The target is a protein containing an RNA polymerase sigma-70 region 4 domain, and the sequence used here may be just one domain of it. The site examined is a largely helical surface with charged and hydrophobic side chains, together with the C-terminal tail.

Target sequence: MDGKRKINEIKWLLNKRLYTRSRAETGNPELIIDNIDIERAIKDADLTTEERETLRVHYDIVGGDSVKGGPLASQFETSRIVGLSQQTVSYRLKSAHRKIADVYFREEVGV

The binder is an antibody Fv, initially without a reliably predicted placement on the target.

Starting design: VH: QVQLVQSGAEVAKPGTSVKLSCKASGYTFTDYFIQWVKQRPGQGLEWIGTIYPGIGATGYAQKFQGKATLTADKSSKTVYMHLSSLASEDSAVYYCARGGLHDYKQMKYWGQGTSVTVSS VL: DIVMTQSHLSMSTSLGDPVSITCKASQDIGFMLAWYQQKPGQSPRRLIYSASSRTIGVPDRFTGSGAGTDFTFTISSVQAEDLAVYYCQQYYSSDKTFGGGTKLEIK

Co-folded model of the target and the binder:
């Protein structure tokens, strides 16, 4: 339950990223700040090349979960573009989301 | 240990300005956001704004646009908040707070607060 | 701005009793909600983030629940050191608004 809520927060941040990046490019510096965390978490996550490309296509090309028809339709479109089964896309997105969440919510240890 | 040490209490006249400081230690200053929060006597918390010292990016609550200005000095690892055109409603305790590495929007570590009193 | 409403300004309880504090958001914020404790004369301290995740070192008696617009913070067995004001705070939007606070008093 706790991990499911964290995954959903990561998905929310990923879905918003394209919208906030586009608005930040028009000169709203608050929106630049909103993306720094998630961009850093993606960079610092131990994503495979395949996971990173699937994530990029899903969120940056297809438009994430906001696509007409909802999450299933967007995963289908992602699978078409990357040339993989929808099941494989689902596996890679789940793995990517967990890795990003692990980094994003990591509590600091030591000094 | 992560520490945020704020400057001392300020007494100021209406119409003037003050500059508050928040000195950070125990972590890589440029990697973390610093947020500022206002608390009037006997009242709740208000978010003022955020600064990311790594690139100097800032964001402010609409209410504090033009009132508060956040800057950072990397060499002294210090964030400053300038409050302009002081009025009685600016009398408050002001806190700086640091978020996590990636979850900056929350306030994990807090400074001790700086009291500002605006009096005639 | 997203308005965060804590309907009770104060609540009175007895040592060892459970207490629940509510917080409503004016729009769906998912799970992007934190709870802070501020003891008299002290700076606030984050207890809960992501609606239900405890900060490291926070006792198990502190729990959070809810999603969307309705959130609850619960202390399962109130201790003397829990005398404080409790604030919810949304971080879904840039403005990061706080609730008005609920003061916990010991009867």
């Amino acid at each position: 339950m706790d991990g499911k809520r964290k995954i959903n927060e990561i998905k929310w941040l990923l879905n918003k990223r394209l919208y906030t990046r586009s608005r930040a490019e028009t000169g709203n510096p608050e929106l630049i700040i909103d993306n720094i965390d998630i961009e850093r978490a993606i960079k610092d996550a131990d994503l495979t090349t395949e996971e990173r490309e699937t994530l990029r296509v899903h969120y940056d090309i297809v438009g994430g979960d906001s696509v007409k028809g909802g999450p299933l339709a967007s995963q289908f479109e992602t699978s078409r573009i990357v040339g993989l089964s929808q099941q494989t896309v689902s596996y890679r997105l789940k793995s990517a989301h967990r890795k990003i969440a692990d980094v994003y919510f990591r509590e600091e240890v030591g000094v | 240990q992560v520490q945020l040490v704020q400057s001392g209490a300020e007494v100021a006249k209406p119409g003037t300005s003050v500059k508050l400081s928040c000195k950070a230690s125990g972590y890589t200053f440029t990697d973390y956001f610093i947020q500022w929060v206002k608390q009037r006597p006997g009242q709740g918390l208000e978010w003022i704004g955020t600064i990311y010292p790594g690139i100097g990016a800032t964001g402010y609550a609409q209410k504090f646009q033009g009132k508060a200005t956040l800057t950072a000095d990397k060499s002294s690892k210090t964030v400053y908040m300038h409050l302009s055109s002081l009025a009685s409603e600016d009398s408050a305790v002001y806190y700086c707070a640091r978020g996590g590495l990636h979850d900056y929007k929350q306030m994990k570590y807090w400074g001790q607060g700086t009291s500002v009193t605006v009096s005639s | 701005d997203i308005v965060m409403t804590q309907s009770h300004l104060s609540m009175s309880t007895s040592l060892g009793d459970p207490v629940s504090i509510t917080c409503k958001a004016s729009q769906d914020i998912g799970f992007m909600l934190a709870w802070y404790q501020q003891k008299p004369g002290q700076s606030p301290r984050r207890l809960i983030y992501s609606a239900s995740s405890r900060t490291i070192g926070v006792p198990d008696r502190f729990t959070g629940s809810g999603a969307g617009t309705d959130f609850t913070f619960t202390i399962s067995s109130v201790q003397a050191e829990d005398l404080a004001v409790y604030y919810c705070q949304q971080y879904y939007s840039s403005d990061k608004t706080f609730g008005g606070g609920t003061k916990l008093e010991i009867k």

The prefixes H: and L: mark the binder's heavy and light chains, and target residues have no prefix. Numbering is sequential along each chain rather than by an antibody scheme. All structures and outcomes are computed, and none is measured experimentally.

## Candidate 1

L:Tyr92Arg, in CDR-L3, is predicted to be beneficial relative to the starting design. The Fv now takes a defined position, with the arginine forming a salt bridge to Glu9 and resting against Trp12. Arginine plausibly suits this spot because it offers both a positive charge for the carboxylate and a long side chain for the indole. This becomes the best design so far.

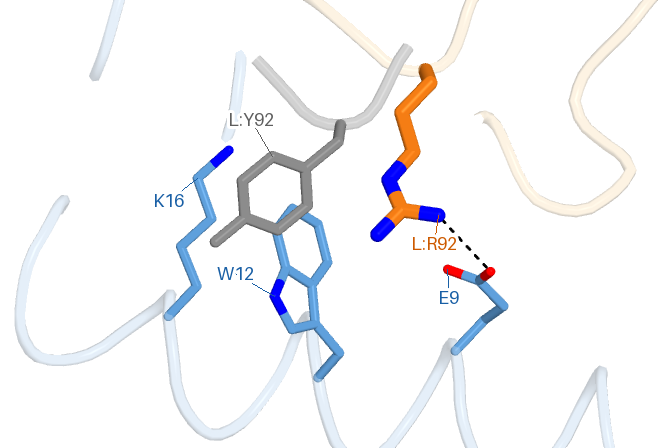
L:Tyr92Arg with Glu9, Trp12 and Lys16, showing the old side chain in gray, the new one in orange and target residues in blue. In every panel, a dashed line is a polar contact in that particular model; the discussion ignores those that don't recur across predictions.

## Candidate 2

Together, H:Lys105Tyr in CDR-H3 and L:Arg92Phe in CDR-L3 are predicted to be strongly deleterious. The lysine's salt bridge to Asp34 and the arginine's to Glu9 cannot be made by uncharged rings, and the model no longer places the Fv reliably. Lost charge pairing is a likely cause, though either mutation could dominate. Neither is kept.

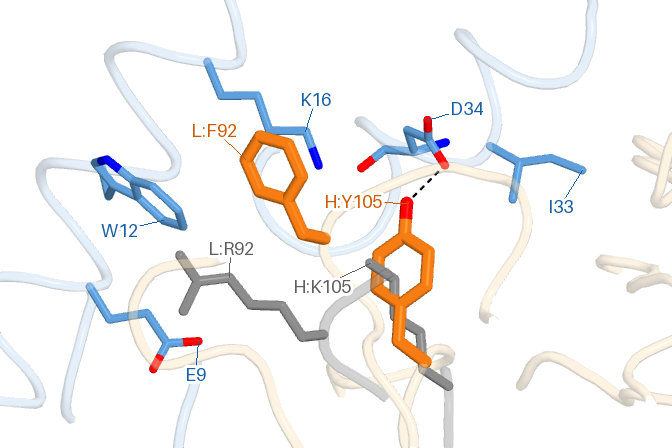
H:Lys105Tyr and L:Arg92Phe with Glu9, Trp12, Lys16, Ile33 and Asp34.

## Candidate 3

H:His102Ile, in CDR-H3, is predicted to be strongly deleterious. The histidine lies among Arg40, Ala41, Asp44, Val103 and Tyr104 and hydrogen-bonds to Asp44. With isoleucine, the binding mode becomes uncertain, perhaps because a branched hydrocarbon supplies neither a flat ring nor a polar group. Histidine stays.

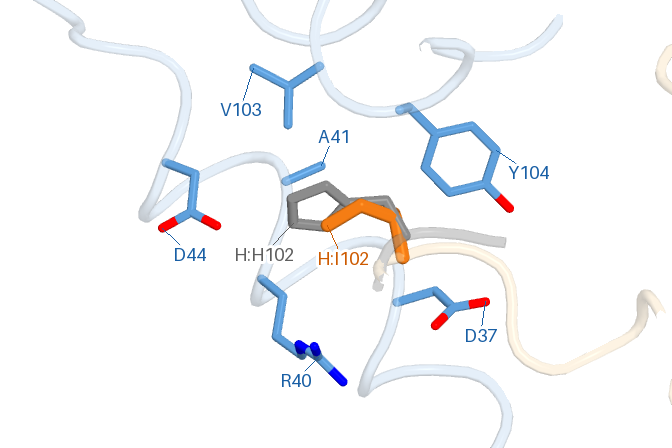
H:His102Ile with Asp37, Arg40, Ala41, Asp44, Val103 and Tyr104.

## Candidate 4

The CDR-H3 mutation H:Leu101Arg is predicted to be deleterious. Leucine rests against Arg40 and hydrogen-bonds to it through the backbone, whereas the mutant has no dependable placement. A bulky guanidinium group may fit poorly beside Arg40, but there is no reliable structure to confirm this. The mutation is dropped.

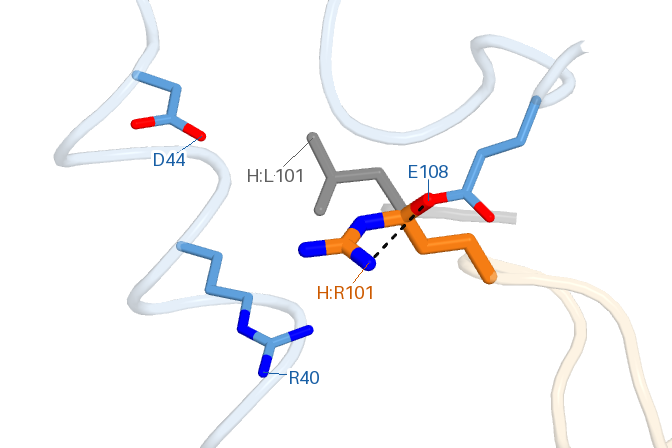
H:Leu101Arg with Arg40, Asp44 and Glu108.

## Candidate 5

Combining H:His102Tyr in CDR-H3 with L:Thr55Val in CDR-L2 is predicted to be beneficial. Tyrosine keeps the histidine's neighbors and its hydrogen bond to Asp44. The threonine only grazes Glu107, and valine has no consistent partner. Elsewhere, the H:Lys105 salt bridge to Asp34, the L:Phe31 contact with Glu9 and the L:Tyr49 hydrogen bond to Glu107 disappear.

These contacts do not explain the gain. The larger ring may fill its site better, but neither mutation is tested alone. Both enter the best design so far.

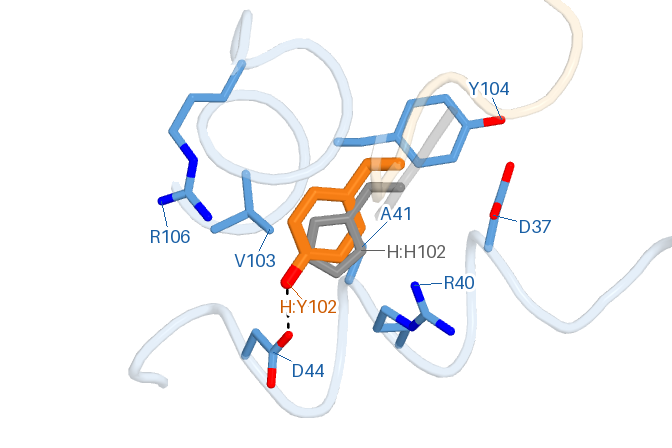
H:His102Tyr with Asp37, Arg40, Ala41, Asp44, Val103, Tyr104 and Arg106.

## Candidate 6

In CDR-L1, L:Phe31Leu is predicted to be deleterious. Phenylalanine spans Arg5, Lys6 and Phe105. Leucine retains Arg5 and gains a backbone hydrogen bond to Glu9, but no longer reaches Lys6 or Phe105. The broad aromatic surface appears to be worth more than the new bond, and phenylalanine is retained.

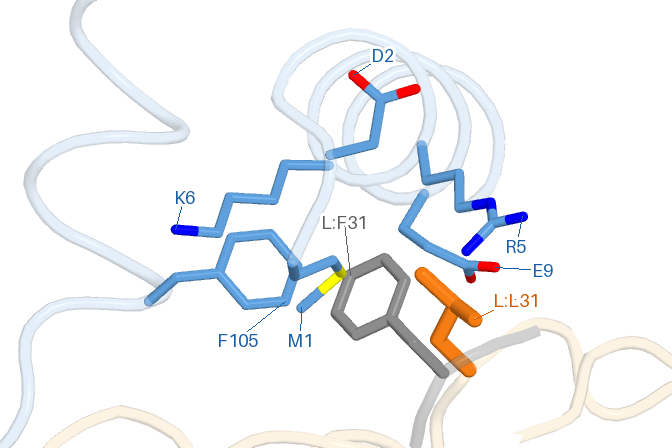
L:Phe31Leu with Met1, Asp2, Arg5, Lys6, Glu9 and Phe105.

## Candidate 7

The CDR-H3 pair H:Arg98Leu and H:Tyr102Asp is predicted to be strongly deleterious. Leucine cannot replace the arginine's salt bridge to Glu108, while aspartate removes the ring and would bring negative charge near Asp44. Either could explain why no convincing complex emerges. Both are discarded.

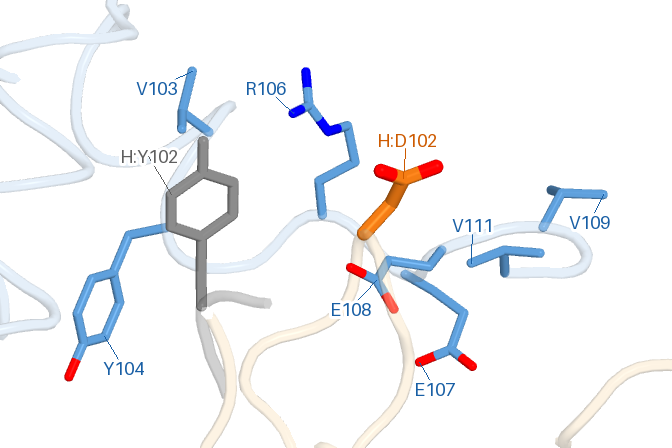
H:Tyr102Asp, with the variant laid onto the earlier design's pose, shown with Val103, Tyr104, Arg106, Glu107, Glu108, Val109 and Val111.

## Candidate 8

H:Lys105Leu, in CDR-H3, is predicted to be neutral. The lysine no longer engages the target consistently in this background, and neither does leucine, which probably explains the tolerance. Elsewhere, H:Lys108 gains a hydrogen bond to the Val111 backbone, and L:Ser94 loses one to Asp34. The best design so far is unchanged.

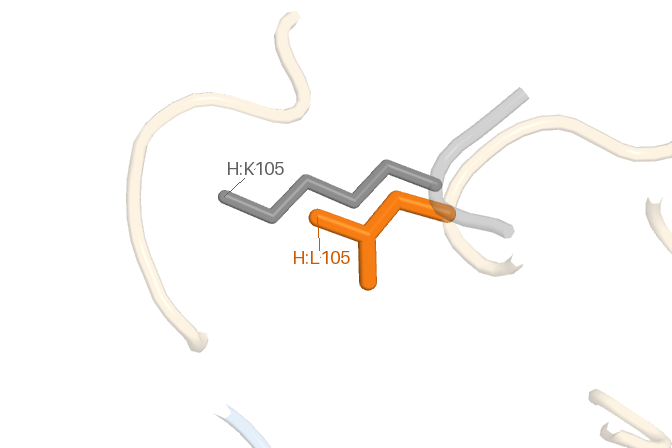
H:Lys105Leu, with no target residue close enough to be drawn.

## Candidate 9

H:Tyr52Phe in CDR-H2 and H:Tyr102Phe in CDR-H3 are jointly predicted to be deleterious. Both rings stay in place, but each loses its hydroxyl. H:Phe52 still lies against Ile36 and Arg40 without hydrogen-bonding to Arg40, and H:Phe102 gives up Asp44 while touching Asp37. L:Phe31 regains Glu9, and L:Ser94 loses its bond to Asp34. At least one hydroxyl probably matters, and both tyrosines are kept.

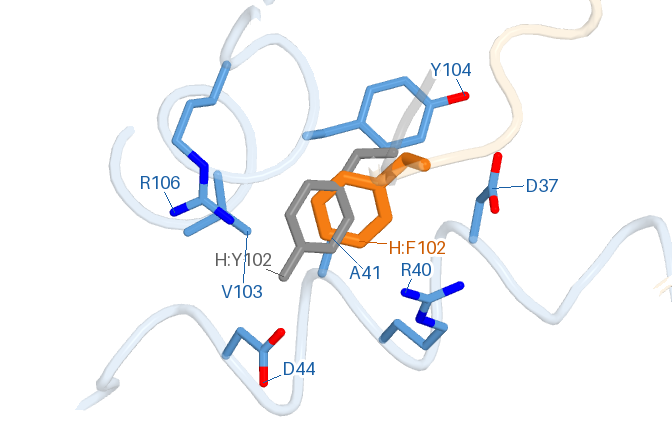
H:Tyr102Phe with Asp37, Arg40, Ala41, Asp44, Val103, Tyr104 and Arg106.

## Candidate 10

On its own, H:Tyr102Met is predicted to be strongly deleterious. The model cannot settle on a position for the Fv. Flexible methionine lacks both the ring that lies between Arg40 and Tyr104 and a donor for Asp44. As with isoleucine, hydrophobicity alone seems insufficient at this CDR-H3 position, so tyrosine remains.

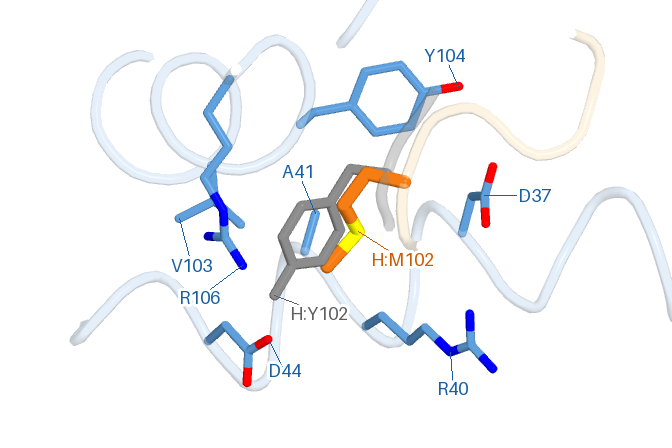
H:Tyr102Met with Asp37, Arg40, Ala41, Asp44, Val103, Tyr104 and Arg106.

## Candidate 11

Pairing H:Tyr102Trp in CDR-H3 with L:Phe31Glu in CDR-L1 is predicted to be strongly deleterious. The arrangement of the complex becomes uncertain. Tryptophan may be too bulky for the tyrosine's site or may misdirect its donor away from Asp44. Glutamate removes the ring against Arg5, Lys6 and Phe105 and would sit near acidic Glu9. The effects cannot be separated, and neither mutation is adopted.

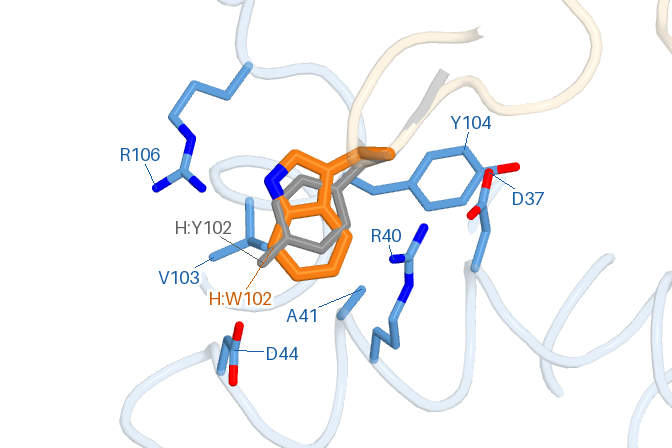
H:Tyr102Trp with Asp37, Arg40, Ala41, Asp44, Val103, Tyr104 and Arg106.

## Candidate 12

H:Tyr32Lys in CDR-H1, made with the framework mutation L:Tyr49Val, is predicted to be deleterious. The heavy-chain tyrosine hydrogen-bonds to Glu108, but lysine instead approaches the like charge of Arg40. Valine loses the light-chain tyrosine's contact with Glu107.

The H:Tyr52 hydrogen bond to Arg40 and the L:Arg46 salt bridge to Glu107 also vanish, and L:Asp95 moves near Glu30, another like charge. A new bond from H:Tyr109 to the Val111 backbone apparently does not compensate. The pair is set aside.

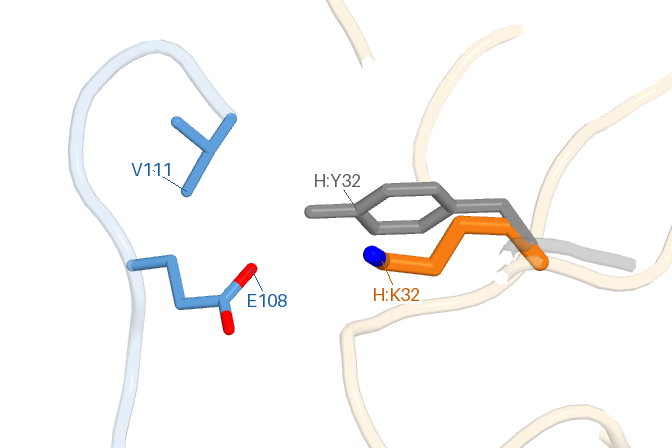
H:Tyr32Lys with Glu108 and Val111.

## Candidate 13

The combination of H:Leu101His in CDR-H3 and L:Gly30Gln in CDR-L1 is predicted to be strongly deleterious. Beforehand, leucine contacts Arg40 and Glu108, with a backbone hydrogen bond to Arg40, and glycine just brushes Arg5. Afterward, no placement is trustworthy. A rigid ring may fit poorly beside Arg40, or the light-chain loop may need glycine's flexibility. Neither mutation is carried forward.

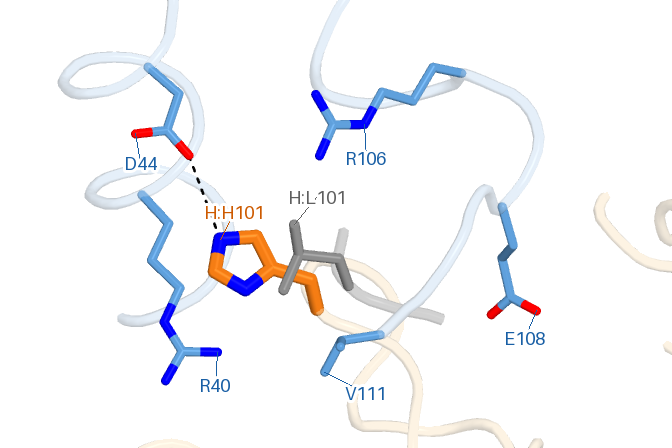
H:Leu101His with Arg40, Asp44, Arg106, Glu108 and Val111.

## Candidate 14

H:Tyr52Gln in CDR-H2 plus L:Gly30Trp in CDR-L1 is predicted to be deleterious. Glutamine keeps neither the tyrosine's contacts with Ile36 and Arg40 nor its hydrogen bond. Tryptophan, despite its size, merely exchanges a marginal contact with Arg5 for marginal ones with Asn8 and Glu9. H:Asp31 gains a salt bridge to Arg40, but the lost ring may outweigh it. Both mutations are dropped.

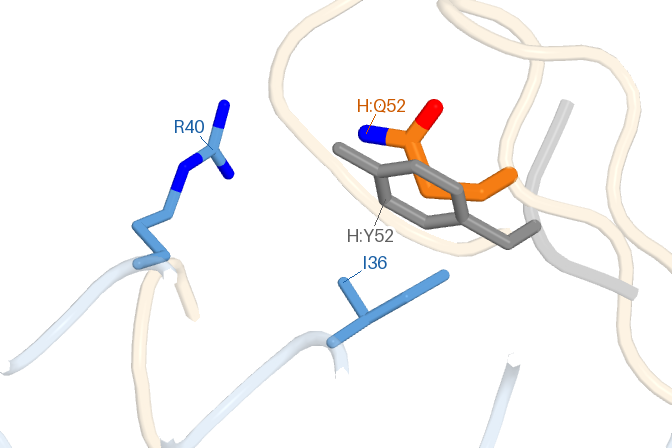
H:Tyr52Gln with Ile36 and Arg40.

## Candidate 15

Within CDR-H3, H:Leu101Lys and H:Asp103Asn together are predicted to be strongly beneficial. Aspartate sits near the like charge of Glu107, whereas neutral asparagine settles against Tyr104 and Phe105 and makes a backbone-to-backbone hydrogen bond with Tyr104. Lysine preserves the leucine's contact and backbone bond with Arg40, although it loses Glu108 and puts positive charge near Arg40. H:Ile55 also reaches Ile36, and L:Phe31 regains Glu9.

Relief of repulsion from the acidic tail is a plausible explanation, but neither mutation is isolated. Both join the best design so far.

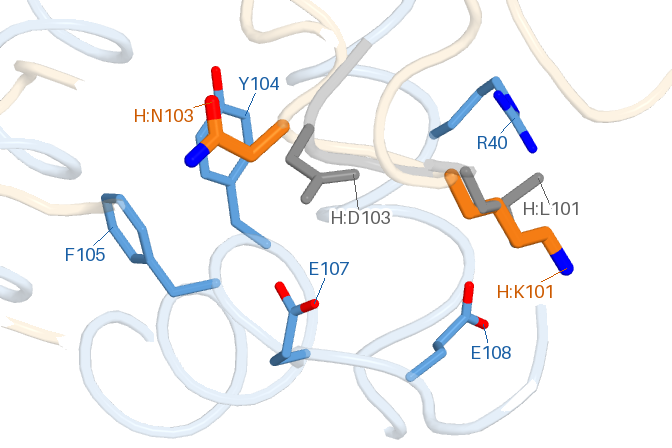
H:Leu101Lys and H:Asp103Asn with Arg40, Tyr104, Phe105, Glu107 and Glu108.

## Candidate 16

The single CDR-H2 mutation H:Tyr52Asn is predicted to be deleterious. The short amide loses Ile36 and the hydrogen bond to Arg40, which it now scarcely reaches. H:Tyr104 gains contact with Ile33 and a backbone bond to Asp37, and H:Lys101 moves clear of the Arg40 charge. However, H:Phe33 leaves Asp37, and H:Asn103 loses its backbone bond to Tyr104. The position seems to need tyrosine's reach as well as its polarity, and tyrosine stays.

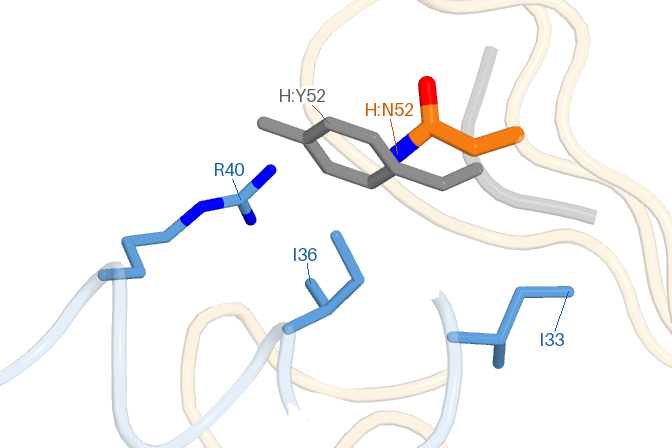
H:Tyr52Asn with Ile33, Ile36 and Arg40.

## Candidate 17

L:Arg92Phe, now made alone in CDR-L3, is predicted to be strongly deleterious. Phenylalanine maintains contact with Trp12 but cannot form the salt bridge to Glu9. Although L:Ser52 gains a hydrogen bond to Arg5, the heavy chain loses the H:Phe33 contact with Asp37, the H:Ile55 contact with Ile36 and the H:Asn103 backbone bond. This suggests that the charge pair helps position the whole Fv. Arginine is retained.

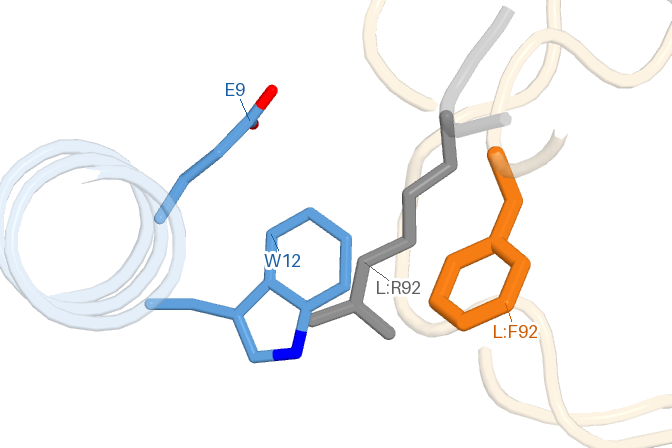
L:Arg92Phe with Glu9 and Trp12.

## Candidate 18

Swapping adjacent CDR-H3 residues through H:Asn103Tyr and H:Tyr104Asn is predicted to be deleterious. H:Tyr103 loses the asparagine's backbone bond and its contacts with the target's Tyr104 and Phe105. It only skims Asp37, as does H:Asn104, where the original tyrosine lay against that residue. H:Lys101 also withdraws from the Arg40 side chain, and L:Phe31 leaves Glu9. The loop's fit appears to depend on residue order, and the swap is not kept.

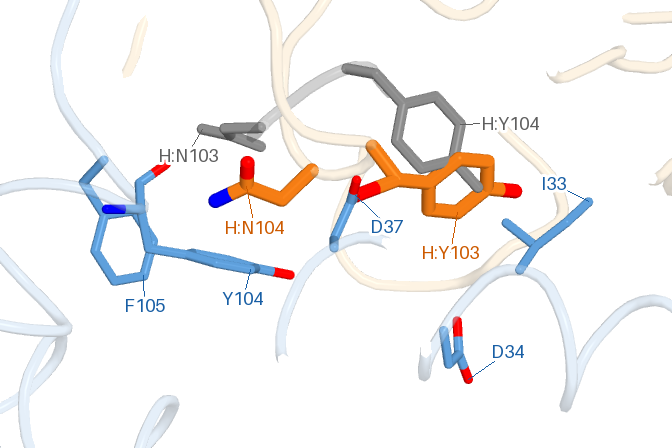
H:Asn103Tyr and H:Tyr104Asn, with the old binder laid onto the new pose, shown with Ile33, Asp34, Asp37, Tyr104 and Phe105.

## Final design and target preferences

Candidate 15 is the best design overall, carrying L:Thr55Val, L:Tyr92Arg, H:Leu101Lys, H:His102Tyr and H:Asp103Asn. It is predicted to be a large improvement on the start, with a confidently modelled interface.

Final design: VH: QVQLVQSGAEVAKPGTSVKLSCKASGYTFTDYFIQWVKQRPGQGLEWIGTIYPGIGATGYAQKFQGKATLTADKSSKTVYMHLSSLASEDSAVYYCARGGKYNYKQMKYWGQGTSVTVSS VL: DIVMTQSHLSMSTSLGDPVSITCKASQDIGFMLAWYQQKPGQSPRRLIYSASSRVIGVPDRFTGSGAGTDFTFTISSVQAEDLAVYYCQQYRSSDKTFGGGTKLEIK

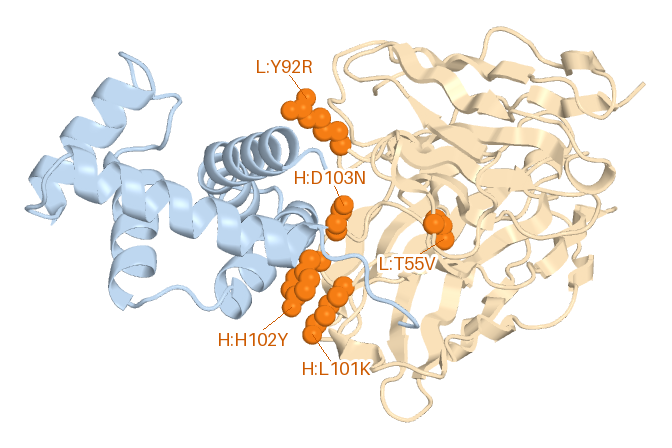
The whole final complex, with the target in pale blue, the binder in pale orange and side chains that differ from the start as orange spheres.

The predictions favor arginine at L:92, pairing with Glu9 beside Trp12, and a modestly sized ring that can hydrogen-bond to Asp44 at H:102, with tyrosine in the best design. They also favor tyrosine at H:52, against Ile36 and Arg40, and phenylalanine at L:31, against Arg5, Lys6 and Phe105. Neutral asparagine at H:103 and lysine at H:101 are supported only as a pair.

Around these positions, H:Phe33 and H:Ile55 cover the hydrophobic patch formed by Ile33 and Ile36. The acidic tail is met by positive or hydrogen-bonding side chains, with L:Arg46 and H:Lys108 at Glu107, H:Tyr32 at Glu108 and H:Arg98 at the Val111 backbone.

The predictions disfavor uncharged rings at L:92, aliphatic residues at H:102, amides at H:52, leucine at L:31 and arginine at H:101. Less certainly, because the evidence comes from paired mutations, they argue against removing the hydroxyls at H:52 and H:102 or placing acidic side chains near the target's carboxylates.